User: The target is an HPt domain-containing protein.

Target sequence: MKEQPEFKLINLSYMQEISLGDLEYEKKVTTLFIEIIPENLVDLETYFELKSFENLKKTLHHMQSSISIMGLDDKLSKYMDFEAYENANEKEIKEKMDFITTICIQAIAEAKDYLKNLG

Starting minibinder: MSEREEYERLRREIKEARRELERLRRRYPEIYRRLVPRYPGFPGDEPDPDNFSRDSYFLALIQARFLRKMIRRIREAARAA

Predicted structure:
Amino acid sequence: MKEQPEFKLINLSYMQEISLGDLEYEKKVTTLFIEIIPENLVDLETYFELKSFENLKKTLHHMQSSISIMGLDDKLSKYMDFEAYENANEKEIKEKMDFITTICIQAIAEAKDYLKNLG
Amino acid sequence: MSEREEYERLRREIKEARRELERLRRRYPEIYRRLVPRYPGFPGDEPDPDNFSRDSYFLALIQARFLRKMIRRIREAARAA
């Protein structure tokens, strides 16, 4: 019987599928997720404060690959929808960003645990 | 190999993969439409920055493997049809 680490948020099936057993790839991608996503979250907050919604959407676009590779689509796909941001008021945008931030912070903690297990 | 050197190799791989994926899109438009997402989570949908940065390297690592997988999926679906 195989026992897999249980994570509440991240799902590693997609990354493991495209890695094809390449542990160095998995370590590298997981490390980059942990290091880059916090920068993206700071950028989102900065662009929201500046009312630079073009750059905010660009940042969300950059995050989509990271969200997908760590299997967060189930939690975040509708919050990453560019069209919803075009029609949303500032309160709605802030609520979406806050949810993204909450999920990503927790996902980073899980990714750090995963990285430790990879050795 | 340095991250910059790997990034440059990945960008060449991505360019070639995008050309092949475009060829497959023309040949099998319905299979392509079914299998290749065009919304959040599709790293190959838009060109990303040409310059090296840690962010662009991260995206290239994902894009190259994703595009290779999409090409394989389309070819497999085309054989099954």

Advisor: All structures and binding outcomes here come from computed models of the complex, not from measurements.

User: Is the variant with L to P at position 59 a better binder than its parent, meaning the best design so far?

Advisor: No, it is predicted to be poorer. Binder L59 only grazes target S65. Proline rests against that serine, but probably strains helix 3, the binder's main contact helix.

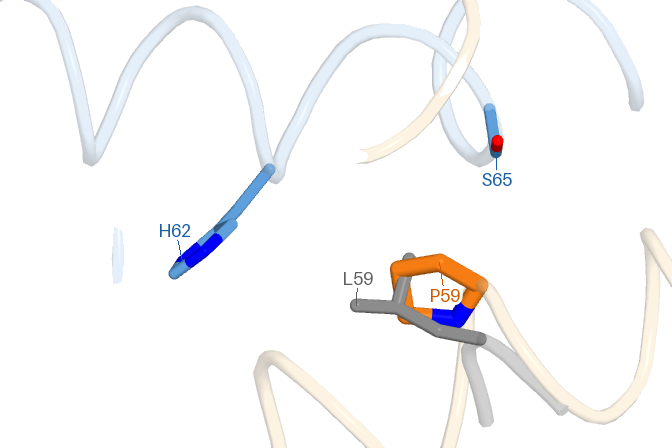
L to P at position 59, with the old side chain gray, the new one orange, and target H62 and S65 blue. Throughout, dashed lines are the polar contacts of just the one model drawn; the text counts only contacts that most of the models share.

User: Would P to Y at position 40 with R to H at position 65 be worth keeping?

Advisor: No, predicted binding declines sharply, with no reliable pose. Binder R65 lies against target I18 and Y25, hydrogen-bonds to the S19 backbone and forms a salt bridge with D22. Histidine is probably too short for all that, though the loop edit at 40 may also contribute.

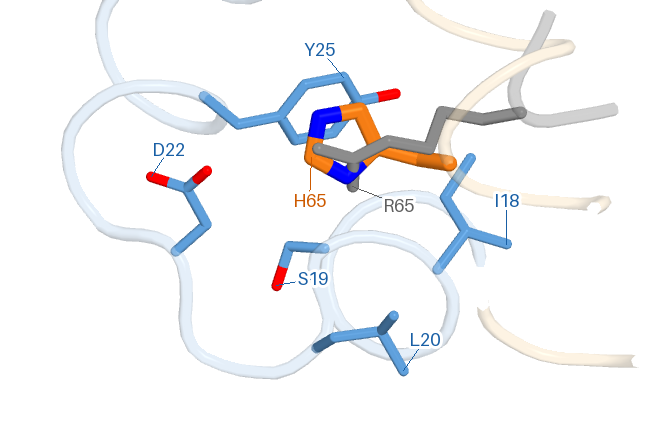
R to H at position 65, with target I18, S19, D22 and Y25.

User: Judge Y to R at position 57 with K to R at position 69: does binding drop?

Advisor: Yes, it drops in the model. Position 57 loses its packing on target L32. R69 reaches target L20 and the E17 backbone, while the E17 salt bridge passes from binder K69 to R73. Binder L61 also loses its backbone hydrogen bond to target Y25.

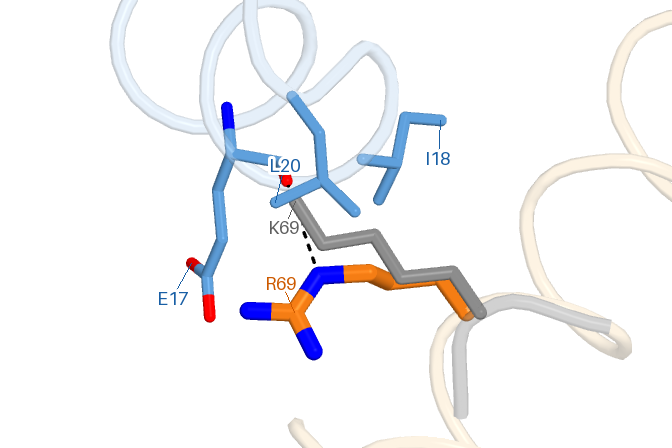
K to R at position 69, with target E17, I18 and L20 and the old binder overlaid on the new pose.

User: Does I to F at position 62 with R to L at position 65 make a better binder?

Advisor: No, a far poorer one is predicted, without a dependable pose. Phenylalanine may crowd the space I62 fills beside target S65 and I69, and leucine cannot supply R65's polar contacts.

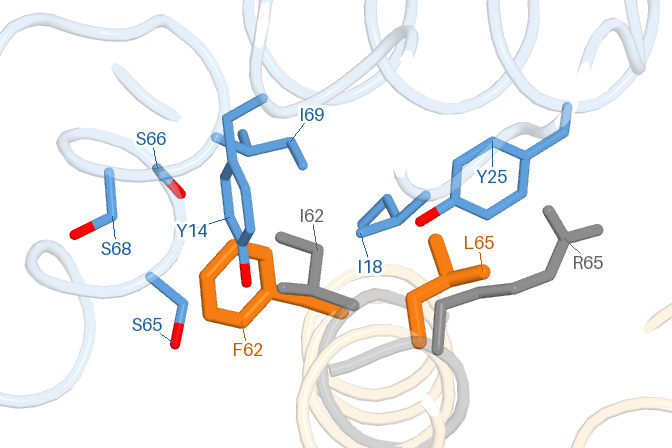
I to F at position 62 and R to L at position 65, overlaid on the parent's pose near target I18, Y25 and I69.

User: Would F to E at position 58 with F to Y at position 66 be worth adopting?

Advisor: No, modelled binding declines steeply, and the placement is uncertain. Binder F66 has no steady contact, but F58 sits among target V29, L32, F33, I36 and S66. Burying a charge in that largely hydrophobic patch is the likelier problem.

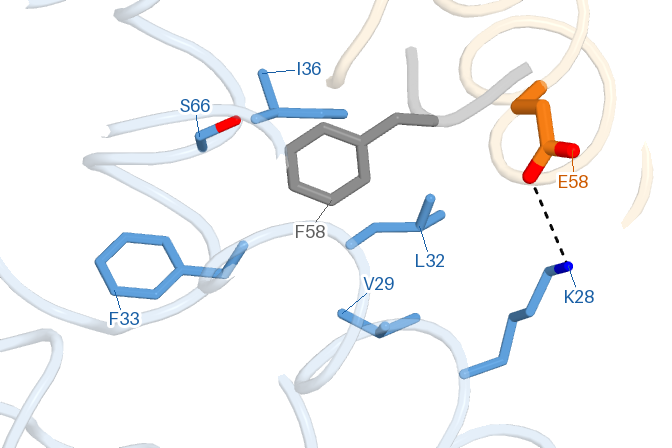
F to E at position 58, with target V29, L32, F33 and I36.

User: Judge Y to H at position 39 with I to V at position 62: does binding drop?

Advisor: No, it is predicted to hold steady, so the parent stays. Neither loop residue at 39 engages the target consistently. The smaller valine keeps target I69 but loses S65, while binder D55 gains contact with target H62.

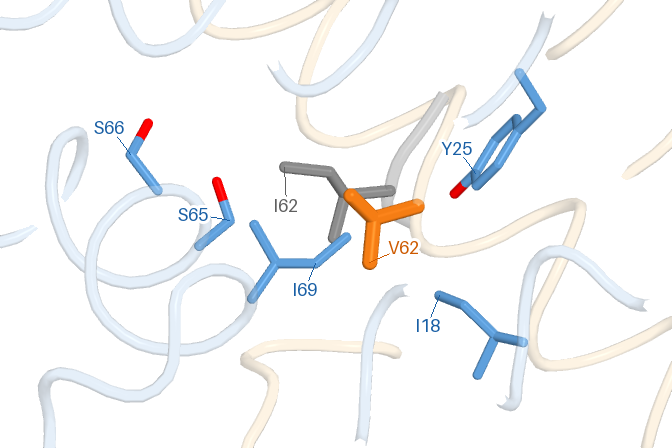
I to V at position 62, with target S65 and I69.

User: Does R to F at position 54 with Y to E at position 57 beat the parent?

Advisor: No, it is expected to bind far worse, and no convincing complex emerges. The edits remove both the charge that pairs with target E35 and the ring that covers target L32, so either could be responsible.

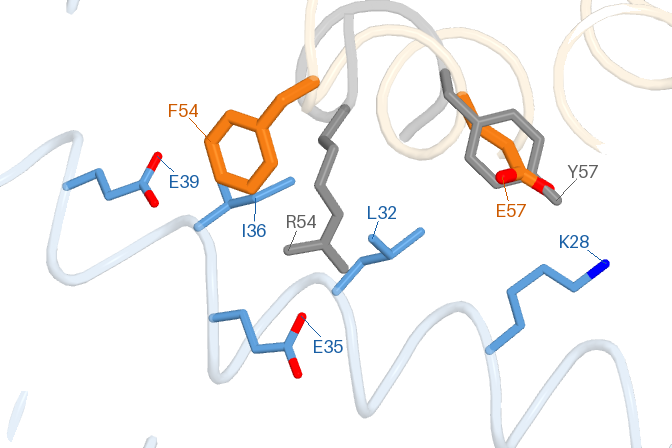
R to F at position 54 and Y to E at position 57, overlaid on the parent's pose near target L32 and E35.

User: Would D to E at position 55 with I to L at position 62 be worth keeping?

Advisor: Not especially; predicted binding barely changes, and the parent stays. The longer E55 reaches target H62, while L62 retains target S65 and I69 and adds V29. Position 62 seems to tolerate various aliphatic side chains.

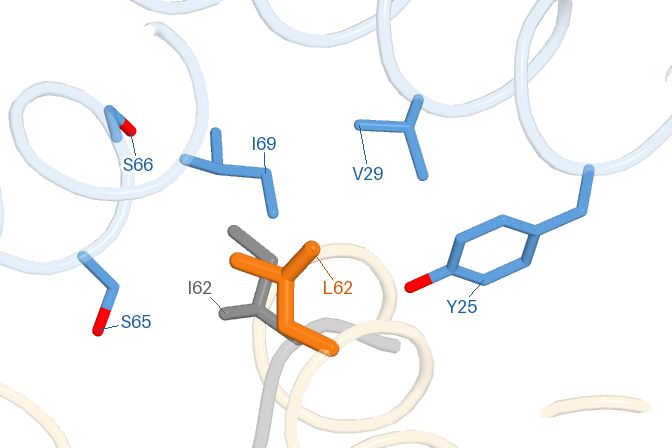
I to L at position 62, with target V29, S65 and I69.

User: Judge F to Q at position 66: does binding drop?

Advisor: No, predicted binding climbs, and this variant becomes the parent. F66, on helix 3, has no steady partner, whereas glutamine lies against target Y14 and hydrogen-bonds to it. Its amide probably suits the tyrosine hydroxyl better than a nonpolar ring does.

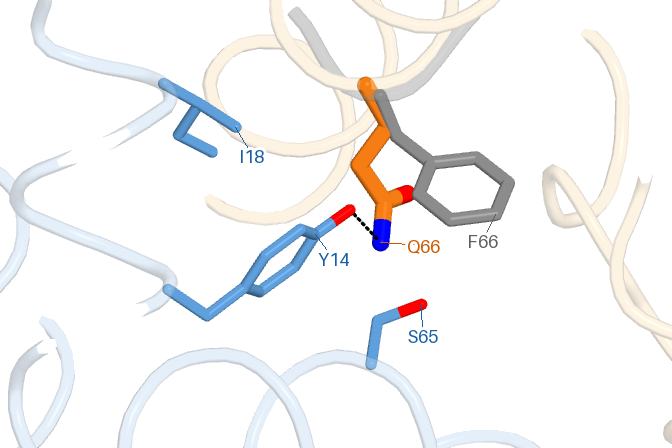
F to Q at position 66, with target Y14, I18 and S65.

User: Is the variant with E to Q at position 6 and R to Y at position 54 better than this parent?

Advisor: No, it is predicted to be far poorer. On helix 1, Q6 makes a hydrogen bond to target K28 in place of a salt bridge. Y54 gives up the bridge to target E35 and only brushes I36.

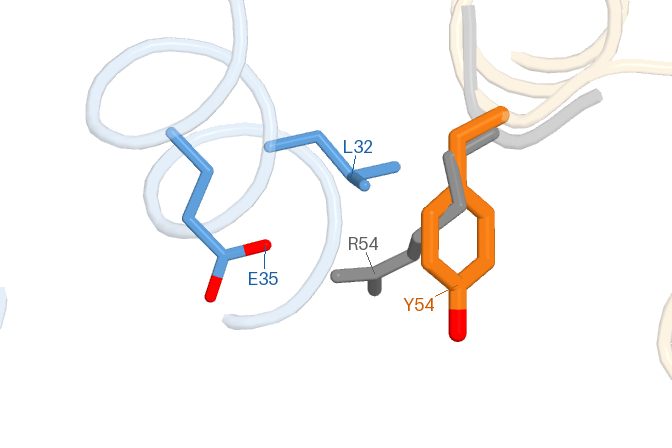
R to Y at position 54, with target L32 and E35.

User: Would L to V at position 61 with I to V at position 62 be worth adopting?

Advisor: No, computed binding declines. V61 keeps target Y25 and K28 and adds L32, but V62 loses target S65, and binder Y57 leaves target K28. Two shortened neighbours may fill the interface less snugly.

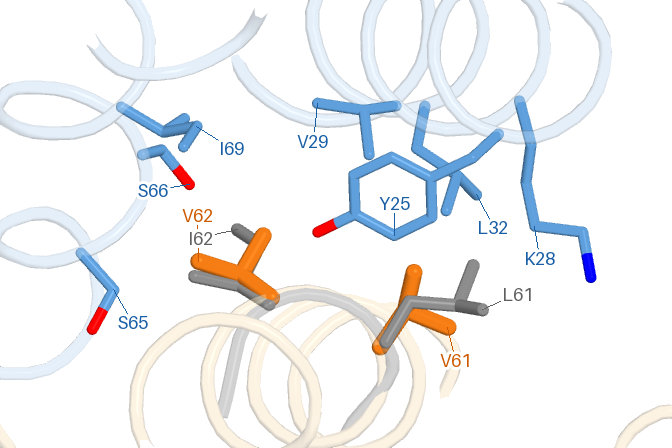
L to V at position 61 and I to V at position 62, with target Y25, K28, L32 and I69.

User: Judge F to R at position 58: does binding drop?

Advisor: Yes, it drops heavily in the prediction, leaving no trustworthy pose. This edit alone removes the ring from the patch around target V29, L32, F33 and I36, which appears to suit neither charge.

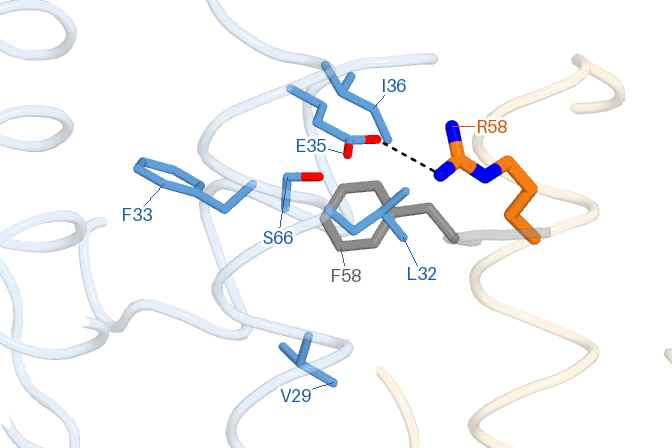
F to R at position 58, with target V29, L32, F33 and I36.

User: Does R to Y at position 54 alone make a better binder?

Advisor: No, a poorer one is predicted. The salt bridge to target E35 goes again, although binder D55 gains a hydrogen bond to target H62. The loss is smaller than with Q6 included, suggesting that binder E6's charge matters.

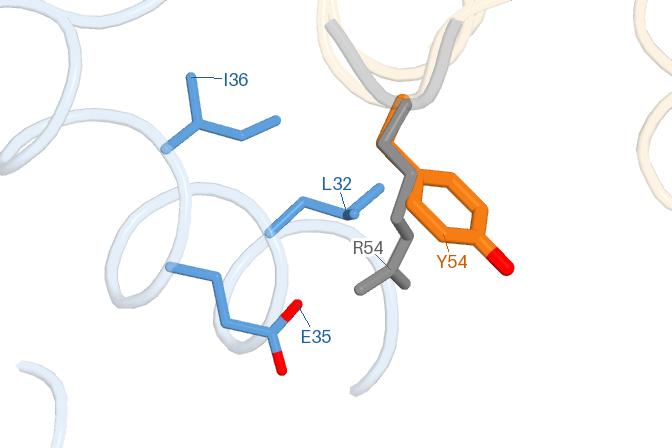
R to Y at position 54, with target L32, E35 and I36.

User: Would P to L at position 40 with R to A at position 54 be worth keeping?

Advisor: Not especially; modelled binding barely changes, so the parent stays. L40 has no steady contact, and A54 loses the bridge to target E35. Binder Y39, however, now meets target Q64 and S65 and hydrogen-bonds to S68, which may compensate.

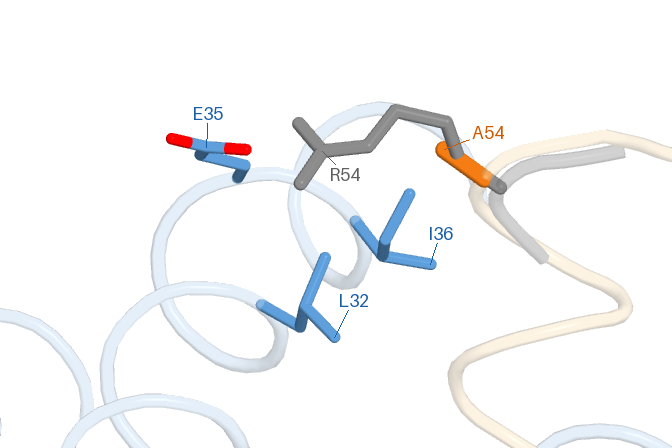
R to A at position 54, with target L32, E35 and I36.

User: Judge L to Y at position 59: does binding drop?

Advisor: Yes, it is expected to drop. Leucine skims target H62, S65 and S66, whereas tyrosine settles against S65. These contacts don't explain the loss.

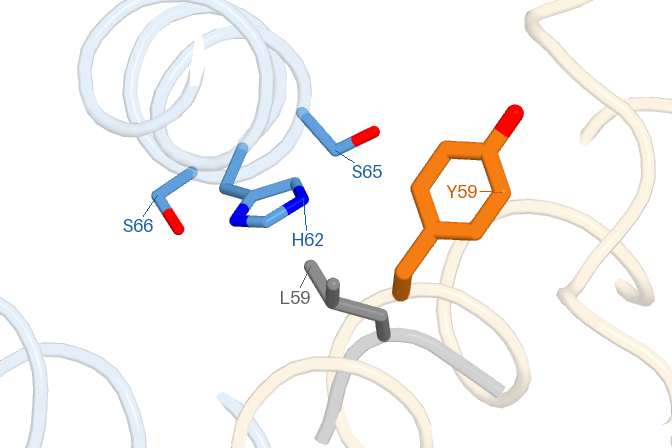
L to Y at position 59, with target H62, S65 and S66.

User: Does E to D at position 6 with L to D at position 61 beat the parent?

Advisor: No, predicted binding is far poorer, with no settled pose. D61 puts a charge where leucine lies against target Y25 and K28, which is probably costly. The shorter D6 may also struggle to keep the salt bridge to K28.

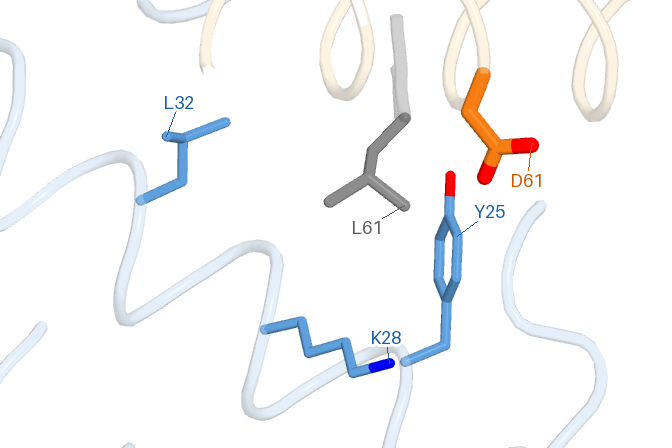
L to D at position 61, with target Y25, K28 and L32.

User: Would R to H at position 54 with R to K at position 65 be worth adopting?

Advisor: No, computed binding declines greatly. H54 trades the bridge to target E35 for contact with L32. K65 still touches target I18 and Y25, but loses the D22 bridge and the hydrogen bonds to the I18 and S19 backbone. Those bonds seem to need arginine's branched tip, though both edits may cost binding.

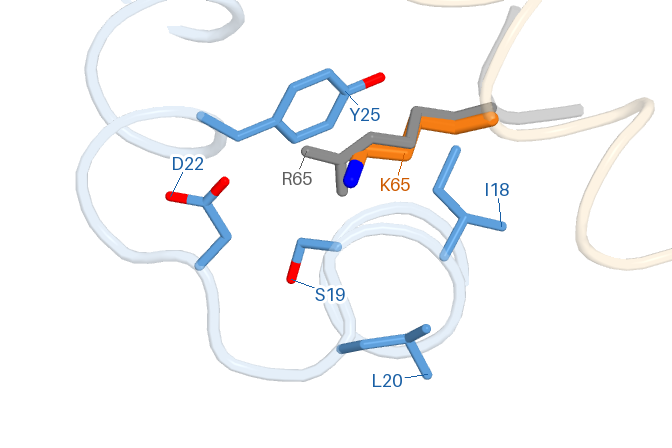
R to K at position 65, with target I18, S19, D22 and Y25.

User: Judge K to S at position 69 with R to E at position 73: does binding drop?

Advisor: No, it climbs in the model, and both edits join the parent. The local contacts don't explain why: S69 keeps target I18 but loses E17, and the previously unengaged position 73 now puts a like charge near E17. The benefit may be indirect, since binder R38 on helix 2 now forms a salt bridge with E17 and binder P40 meets target Y14 and S68, although binder Q66 loses its packing against Y14.

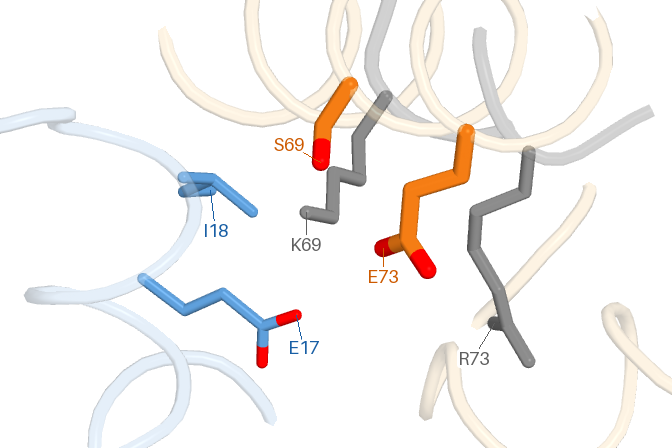
K to S at position 69 and R to E at position 73, with target E17 and I18.

User: Is the variant with L to R at position 59 and L to F at position 61 a better binder?

Advisor: Yes, it is predicted to be better and becomes the parent. R59 rests against target H62, which leucine only skims. F61 loses the backbone hydrogen bond to target Y25 but covers V29 as well as Y25 and K28. Its larger ring may fill that surface better, though neither edit is tested alone.

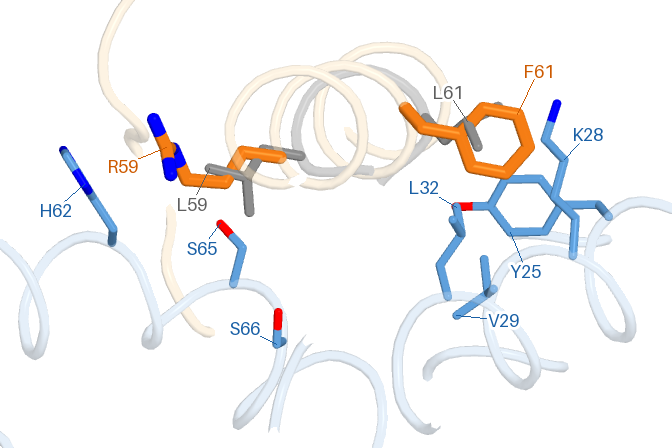
L to R at position 59 and L to F at position 61, with target Y25, K28, V29 and H62.

User: Which design is best overall?

Advisor: That last variant, which is predicted to bind far better than the start, with a confidently modelled interface. It carries R59, F61, Q66, S69 and E73.

Final sequence: MSEREEYERLRREIKEARRELERLRRRYPEIYRRLVPRYPGFPGDEPDPDNFSRDSYFRAFIQARQLRSMIREIREAARAA

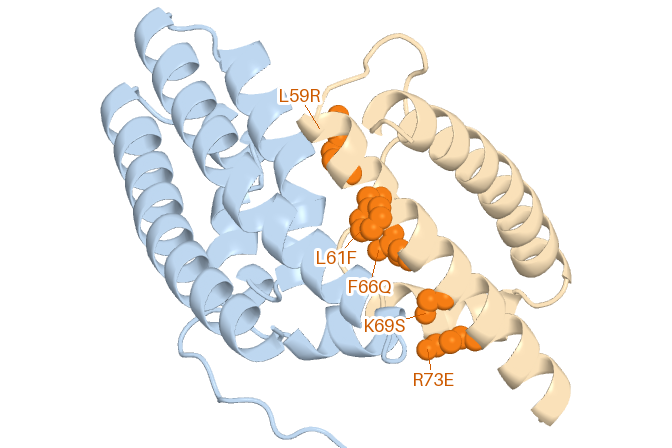
The final complex, with the target pale blue, the binder pale orange and side chains that differ from the start as orange spheres.

User: What does this target want from a binder?

Advisor: The predictions favor a hydrophobic face on helix 3: F58 in the target's V29, L32, F33 and I36 patch, leucine or phenylalanine at 61 against target Y25, and an aliphatic residue at 62 beside target I69.

Around that face, they favor specific polar partners: binder R65 for target D22 and the S19 backbone, Q66 for target Y14, and E6 for target K28. Binder R54 pairs with target E35, though alanine is tolerated there alongside L40. Binder S69 with E73, and R59 with F61, are supported only as pairs.

They argue against charge at 58, proline or tyrosine at 59, and tyrosine at 54. On the less direct evidence of combined edits, they also disfavor aspartate at 61, shortening 61 and 62 together, a charged residue at 57, and replacing R65, even with lysine.